# Interface edits in a nanobody designed against 5-hydroxyisourate hydrolase

Target, 5-hydroxyisourate hydrolase from Pseudomonadota: MSGSGRLTTHVLDTTHGRPGAGIAVTLYRIDGERRERLTQTRTNADGRCDAPLLAGADLTPGVYELVFEAGDYFRASGLEIVEPAFLDVVPIRFGVANADQHYHVPLLVSPYSYSTYRGS

Starting nanobody, numbered sequentially rather than by an antibody scheme: QLQLVESGGGLVQPGGSLRLSCEASGFTDSIIRRGWYRQAPGKQRELVAFIDRTGSTEYADSVKGRFTISRDNAKNTVYLQMNSLRPEDTAIYYCAAVTGASYRLHIYWGKGTPVTVSS

Computed backbone of the complex, before any changes:
């Protein structure tokens, strides 16, 4: 049942308790030492992307990495950030074993902590 | 009808202690983290502490060593023990719960409980 899988994310700004709106997100495919950029976008007002990061035949088994520009987001929010920022660019590397599934990779982030999990 | 109900706020002198409670009801989806935020007059709401499903905790730097978050899963309640209170801890304290079901993060808020620290 190919074509039912998708890759999505959702960002929560845990410092302010609100969606992480307008954060830059880049998706890569990882093959050994190679890192191929697949897409780059920004989260919308709800902290999500307007379209899935990958969908249908574009989602294939393999290793991927989401990269979030968290430092730029928090600087734009008006926080004073000591440089270099403790969390500036946040990478999340993950595996896709079954491309028919929905992979949801959310980010809960503050300047000093982040977490993710496989969402459902 | 999801509810977060705070209690335990009040007026206290500097150096004193308060214990806040927050009972959650009506949540059918798993809560992936619970916590406390506060908002002082004229300031943005800021994180105070949270605790996740594994029991891992995080605190704002300004409260580390003075505040302790804990939970009682049987009562669906989280607590904030606030010791060595200072005037700058004066704020409305809000209970928060984060759910992650249906491929979305949601944050839910209590109505807030005021804490005033003054001599």
């Amino acid at each position: 049942m190919s074509g039912s899988g998708r890759l999505t994310t959702h960002v929560l700004d845990t410092t302010h308790g609100r969606p992480g709106a307008g954060i830059a997100v880049t998706l890569y495919r990882i093959d050994g030492e190679r890192r191929e950029r697949l897409t780059q976008t920004r989260t919308n007002a709800d902290g999500r992307c307007d379209a899935p990061l990958l969908a249908g035949a574009d989602l294939t088994p393999g290793v991927y990495e989401l990269v979030f520009e968290a430092g730029d987001y928090f600087r734009a929010s008006g926080l004073e950030i000591v440089e270099p920022a403790f969390l500036d660019v946040v990478p999340i590397r993950f595996g896709v074993a079954n491309a028919d599934q929905h992979y949801h990779v959310p980010l809960l982030v503050s300047p000093y902590s982040y977490s993710t999990y496989r969402g459902s | 009808q999801l509810q977060l109900v705070e209690s335990g706020g009040g007026l206290v002198q500097p150096g004193g202690s308060l214990r806040l409670s927050c009972e959650a009801s009506g949540f059918t989806d798993s809560i992936i983290r619970r916590g406390w935020y506060r908002q002082a007059p004229g300031k943005q709401r800021e994180l105070v502490a949270f605790i996740d499903r594994t029991g891992s905790t995080e605190y704002a730097d300004s409260v580390k060593g003075r505040f302790t978050i804990s939970r009682d899963n049987a009562k669906n309640t989280v607590y904030l023990q606030m010791n060595s209170l200072r005037p700058e801890d004066t704020a409305i304290y809000y209970c928060a719960a984060v759910t992650g079901a249906s491929y979305r993060l949601h944050i839910y808020w209590g109505k807030g409980t005021p804490v005033t620290v003054s001599s």

All structures and binding effects are computed, not measured.

## 1. R33L + G100T + R104E

In the binder, Arg33 contacts target Leu108 and hydrogen-bonds to Ser115, Gly100 grazes target Tyr117 and Ser120, and Arg104 lies against the target's like-charged Arg48. The variant loses predicted affinity. Glu104 forms a salt bridge with Arg48 and Thr100 meets Tyr117, but binder Ser102 and Tyr103 each lose a backbone hydrogen bond, which may outweigh the improved charge pairing.

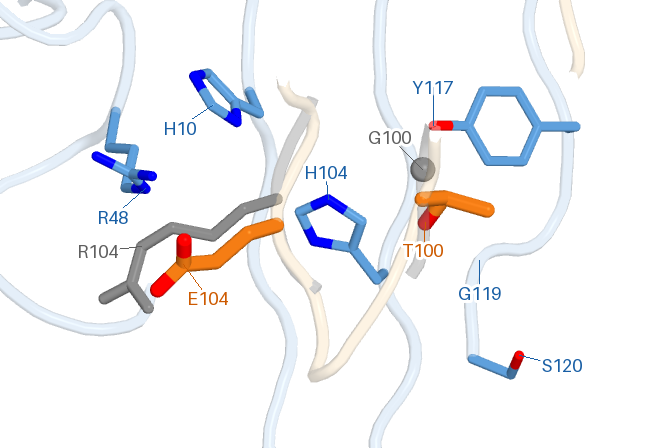
R104E and G100T near target Arg48 and Tyr117, with old side chains gray, new ones orange and target residues blue. Here and below, any dashes link polar atoms that lie close in one sampled model; the text goes by what most predictions agree on, which may be fewer bonds.

## 2. R33Y + S102G + R104D

Arg33 and Arg104 change again, alongside Ser102, whose backbone bonds to that of target Ser120. Introduced into the parent sequence, these edits reduce modelled binding. Tyr33 contacts target Thr14 and Leu108, and Asp104 pairs with Arg48, yet binder positions 102 and 103 both release the Ser120 backbone. Again, a salt bridge apparently cannot offset lost backbone bonds.

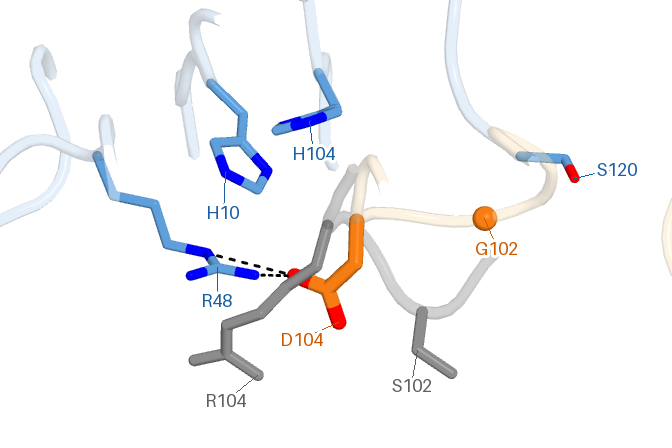
R104D and S102G near target Arg48 and Ser120.

## 3. G100Y + A101H + I107Q

Binder Gly100 and Ala101 only skim the target's C-terminal tail, while Ile107 rests on target Gly17. In silico, affinity declines. Tyr100 reaches target His104, Pro106, Arg118 and Gly119, but binder Ser102 and Tyr103 lose their backbone pairing with Ser120. The new ring may displace the tail.

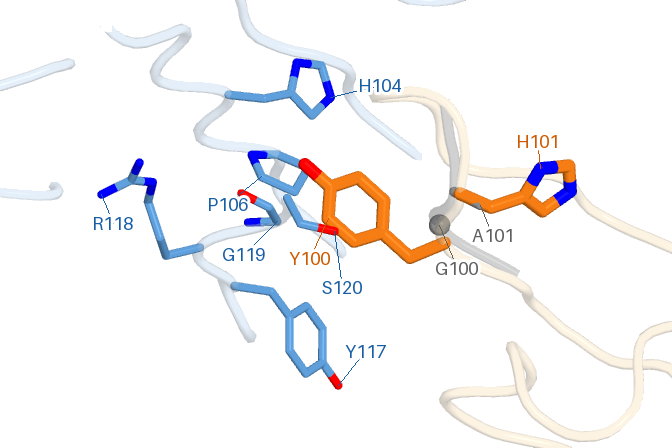
G100Y and A101H near target His104, Pro106 and Gly119.

## 4. G100R + Y103D + L105G + I107F

Besides Gly100 and Ile107, this step replaces Tyr103, which spans target His102, His104, Gly119 and Ser120, and Leu105, seated among target His10, Leu12, Pro106, Leu108 and Tyr117. The computed result is a large loss of binding. No reliable pose emerges, plausibly because two central packing side chains disappear together.

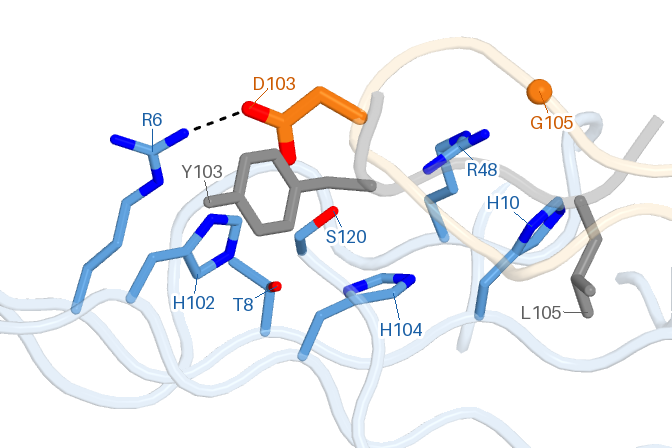
Y103D and L105G near target His10, His102 and His104.

## 5. T99P + G100D + R104G + I107L

Within the binder's CDR3 loop, Thr99 has no stable contact, Gly100 brushes the tail, and Arg104 and Ile107 touch target Arg48 and Gly17, respectively. The prediction is greatly weakened binding. The binder cannot be placed confidently, so contacts offer no explanation, although proline and glycine could alter the loop's shape.

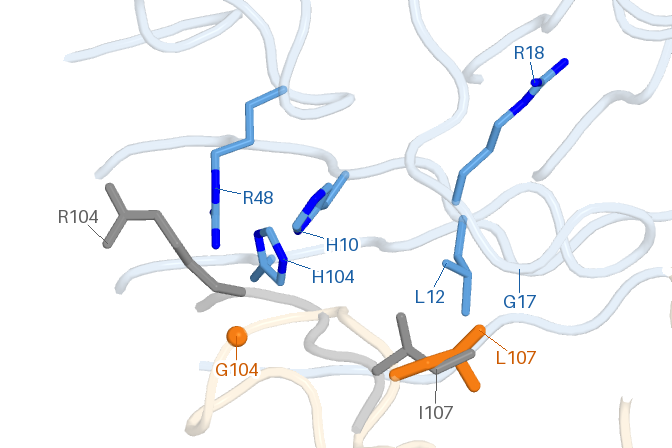
I107L and R104G near target Gly17 and Arg48.

## 6. S30R + R33L + R34M

Of these CDR1 residues, only Arg33 steadily engages the target, at Leu108 and Ser115. The edits should make binding tighter, and the variant becomes the parent sequence. Leu33 keeps the Leu108 contact without the hydrogen bond, while Arg30 and Met34 make no stable contact. Leucine suits a nonpolar neighbor, but R33L also appears in step 1, and the contacts do not explain the gain.

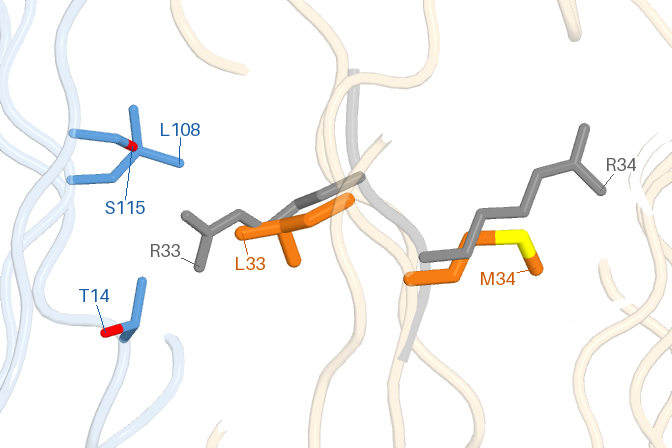
R33L and R34M with target Leu108 and Ser115.

## 7. E58Y + V98W + R104L

In the new parent sequence, Glu58 hydrogen-bonds to target Ser110 and Ser113, Val98 touches target Leu12, and Arg104 remains beside Arg48. Predicted affinity falls sharply. No dependable pose results; crowding by tryptophan and removal of the hydrogen-bonding carboxylate are possible causes.

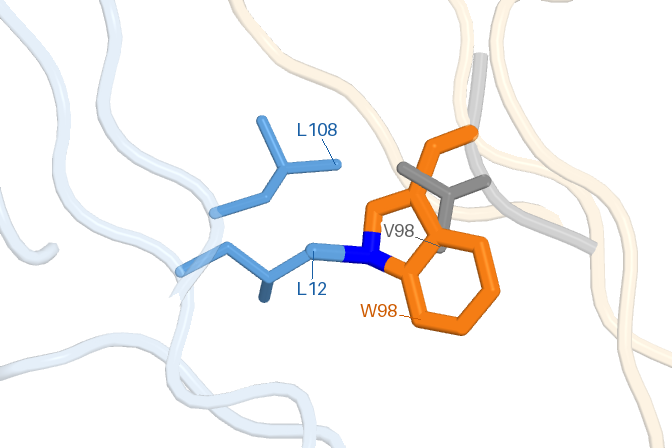
V98W near target Leu12 and Leu108.

## 8. L33I + S102L + Y103F + R104Y

Binder Leu33 contacts target Leu108, Ser102 and Tyr103 hold target Ser120, and Arg104 adjoins Arg48. Together, the edits produce a large loss in modelled binding. Ile33 retains its contact and Tyr104 adds target His10, but Phe103 packs less extensively and both backbone bonds to Ser120 vanish. A looser hold on the tail probably contributes.

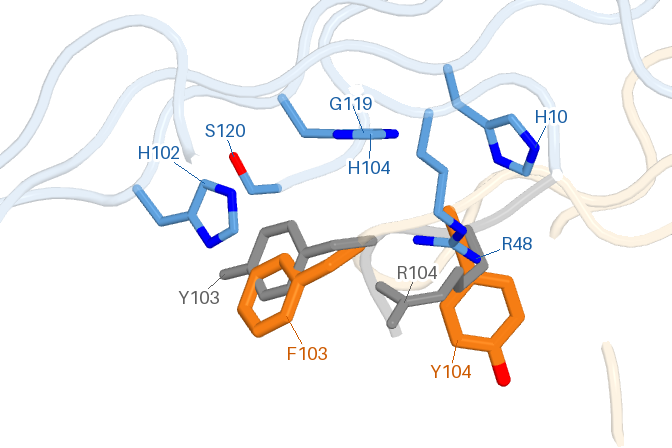
Y103F and R104Y near target His10, Arg48 and His102.

## 9. I32L + T54G + G100V + R104K

Binder Ile32 touches target Leu108 and Tyr117, Thr54 has no stable partner, Gly100 grazes Tyr117, and Arg104 meets Arg48. In silico, affinity drops below that of the parent sequence. Leu32 loses Leu108, Val100 makes only glancing contacts, and Lys104 preserves the like-charge pairing. Binder Arg45 also loses a hydrogen bond to target Gly17, so small losses may accumulate.

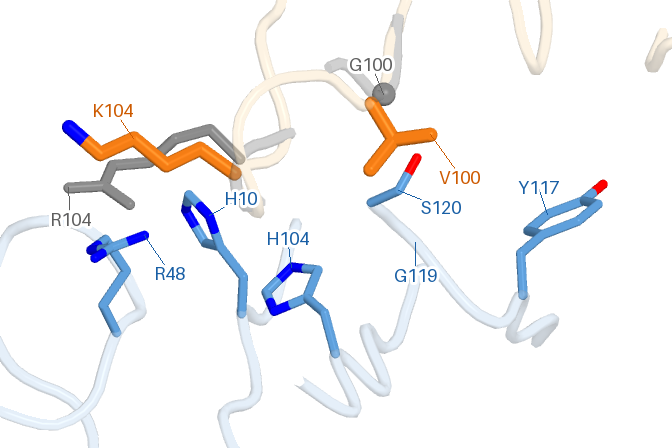
R104K and G100V near target Arg48 and Gly119.

## 10. L33D + T54S + R104G

Binder Leu33 and Arg104 lie against target Leu108 and Arg48, respectively, while Thr54 is unengaged. When binding is computed, the result is a steep loss. Asp33 and Gly104 scarcely reach the target, and framework Tyr37 loses its packing against target Thr14 and His16. Reduced packing and a charge beside nonpolar Leu108 are likely costs.

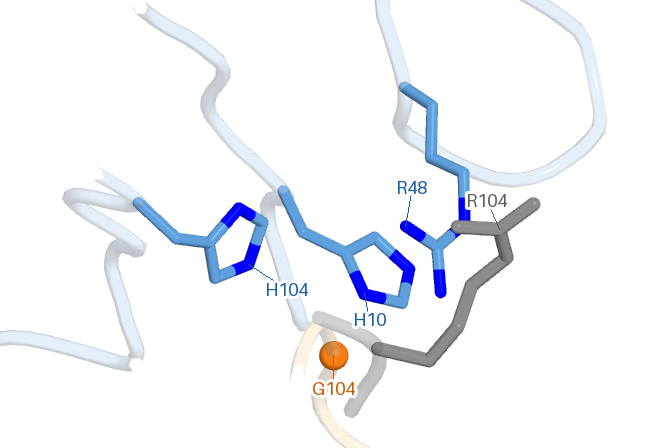
R104G near target His10, Arg48 and His104.

## 11. E58R + S102G + Y103S

Binder Glu58 bonds to target Ser110 and Ser113, while Ser102 and Tyr103 secure the tail. Binding is predicted to be much weaker. Arg58 retains only Ser113, and Gly102 and Ser103 make marginal contact. Serine is presumably too small to replace a ring lying across target His102 and His104.

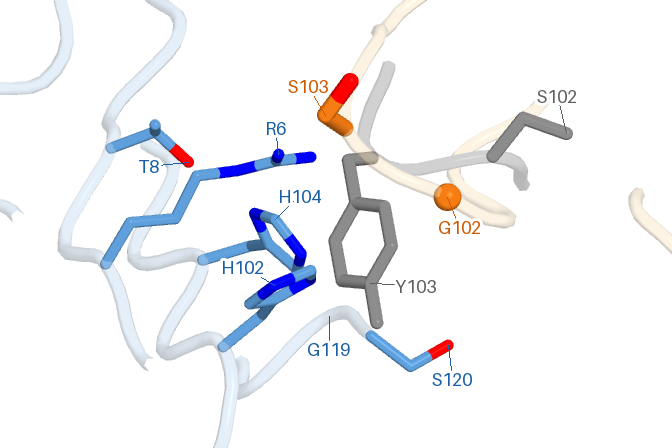
Y103S and S102G near target His102, His104 and Ser120.

## 12. R30H + E58L + S102H + Y103L

The same three contact residues change, together with the binder's unengaged Arg30. These edits should weaken binding considerably. Leu103 preserves much of the tyrosine's packing, but Leu58 touches target Ser113 without hydrogen bonding, and the backbone pairing with Ser120 disappears. Nonpolar contact seems a poor substitute for these bonds.

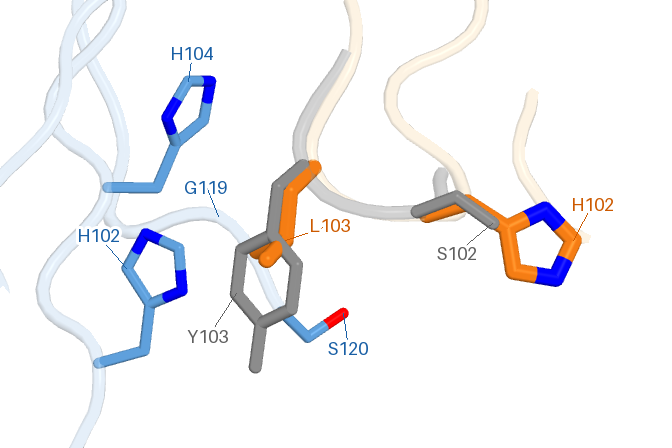
Y103L and S102H near target His102, His104 and Ser120.

## 13. R30Y + E58M + Y103N + R104Q

Binder Arg30 has no stable partner, whereas Glu58, Tyr103 and Arg104 engage the target's serine pair, histidine pair and Arg48, respectively. The variant shows a large drop in predicted affinity. Its pose is uncertain, perhaps because several anchoring points change at once.

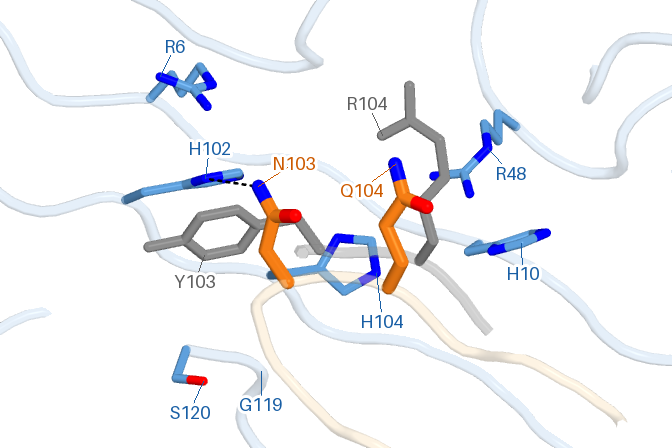
Y103N and R104Q near target Arg48, His102 and His104.

## 14. I32M + G100D + L105V + I107L

Binder Ile32 contacts target Leu108 and Tyr117, Gly100 skims Tyr117, Leu105 occupies the patch around target Leu12, and Ile107 meets Gly17. Introduced into the parent sequence, the edits increase modelled binding and are carried forward.

Asp100 lies against target Tyr117 and Gly119 and hydrogen-bonds to both the backbone and side chain of Ser120. Val105 covers less of the patch but keeps the backbone bond to target His10, and binder Val98 now reaches Leu108. Met32 and Leu107 retain Tyr117 and Gly17, respectively. The gain may come from adding tail bonds while preserving existing ones. Context evidently matters, since G100D and I107L also occur in step 5.

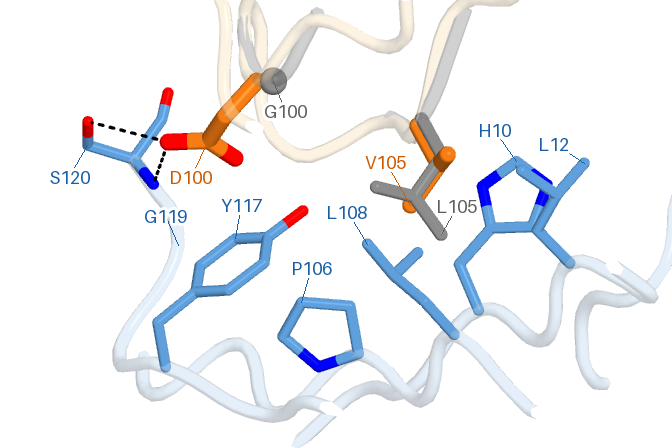
L105V and G100D near target His10, Leu12 and Ser120.

## 15. S56N + T99G + A101K + S102D

Binder Ser56 and Thr99 lack stable contacts, Ala101 brushes target Ser120, and Ser102 pairs with its backbone. In silico, affinity improves, and this variant becomes the parent sequence. Contacts at the edited positions are unchanged, but binder Arg30 now bonds to the backbone of target Arg118, and Leu107 reaches target Leu12. The benefit may therefore be indirect, through a better seated loop.

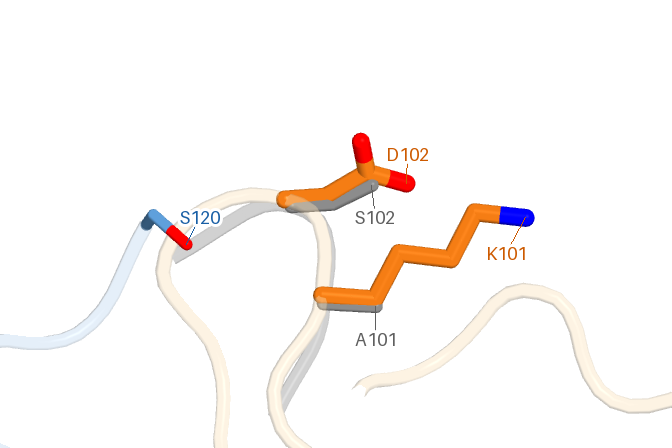
S102D and A101K near target Ser120.

## 16. L33E + G99T + R104K + V105L

Binder Leu33 touches target Leu108, Gly99 is unengaged, Arg104 contacts target His10 and Arg48, and Val105 sits in the Leu12 patch. The computed result is a large loss of binding. Glu33 gains a bond to target Ser115, but Lys104 loses His10 and Leu105 loses Leu12. Both contacts gained in step 15 disappear, as does the Glu58 bond to target Ser113, suggesting a shift across the interface.

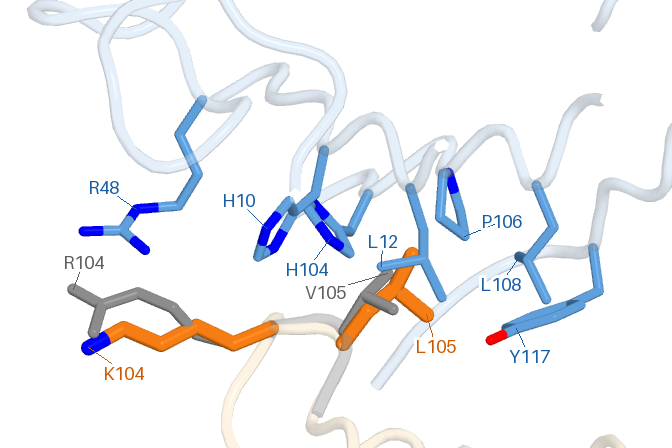
V105L and R104K near target His10, Leu12 and Arg48.

## 17. M32L + V98I + D100R

Binder Met32 rests on target Tyr117 and Val98 on target Leu12 and Leu108, while Asp100 bonds to Ser120. The prediction is far weaker binding. No trustworthy pose is obtained; arginine probably cannot reproduce the short carboxylate's bonds, and isoleucine may crowd the patch.

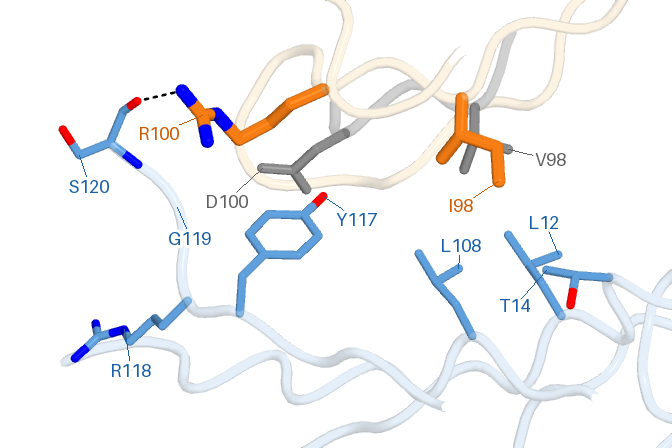
D100R and V98I near target Leu12, Leu108 and Ser120.

## Final design

The best design is that of step 15, which combines the edits of steps 6, 14 and 15 and is predicted to bind far better than the starting nanobody, with a confidently modelled interface.

Final sequence: QLQLVESGGGLVQPGGSLRLSCEASGFTDRIMLMGWYRQAPGKQRELVAFIDRTGNTEYADSVKGRFTISRDNAKNTVYLQMNSLRPEDTAIYYCAAVGDKDYRVHLYWGKGTPVTVSS

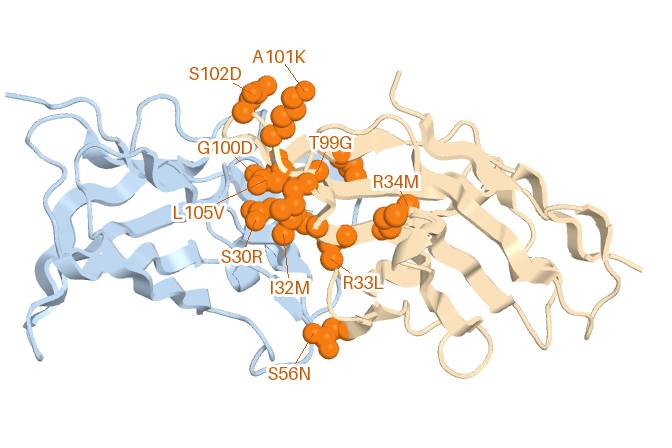
The final complex, with the target pale blue, the binder pale orange and side chains that differ from the start shown as orange spheres.

## What the target favors

The predictions favor a CDR3 that holds the target's C-terminal tail. Binder Asp100 hydrogen-bonds to Ser120, positions 102 and 103 pair with its backbone, and the Tyr103 ring covers target His102 and His104. From CDR1, Arg30 and Met32 add contacts with target Arg118 and Tyr117.

The nonpolar surface around target Leu12 and Leu108 suits the binder's aliphatic Leu33, Val98, Val105 and Leu107. Binder Glu58 supplies a carboxylate to target Ser110 and Ser113, and framework Tyr37, Leu47 and Trp109, never edited, contact the target's Thr14 to Gly17 segment. Binder Arg104 appears worth keeping despite nearby Arg48, as every variant replacing it fares worse, even with a salt bridge.

The predictions disfavor replacing binder Tyr103 or Glu58, enlarging Val98, placing an acid at position 33 or arginine at 100, and trading backbone bonds to the tail for new side-chain contacts. Because every step combines edits, these preferences for individual positions remain inferences.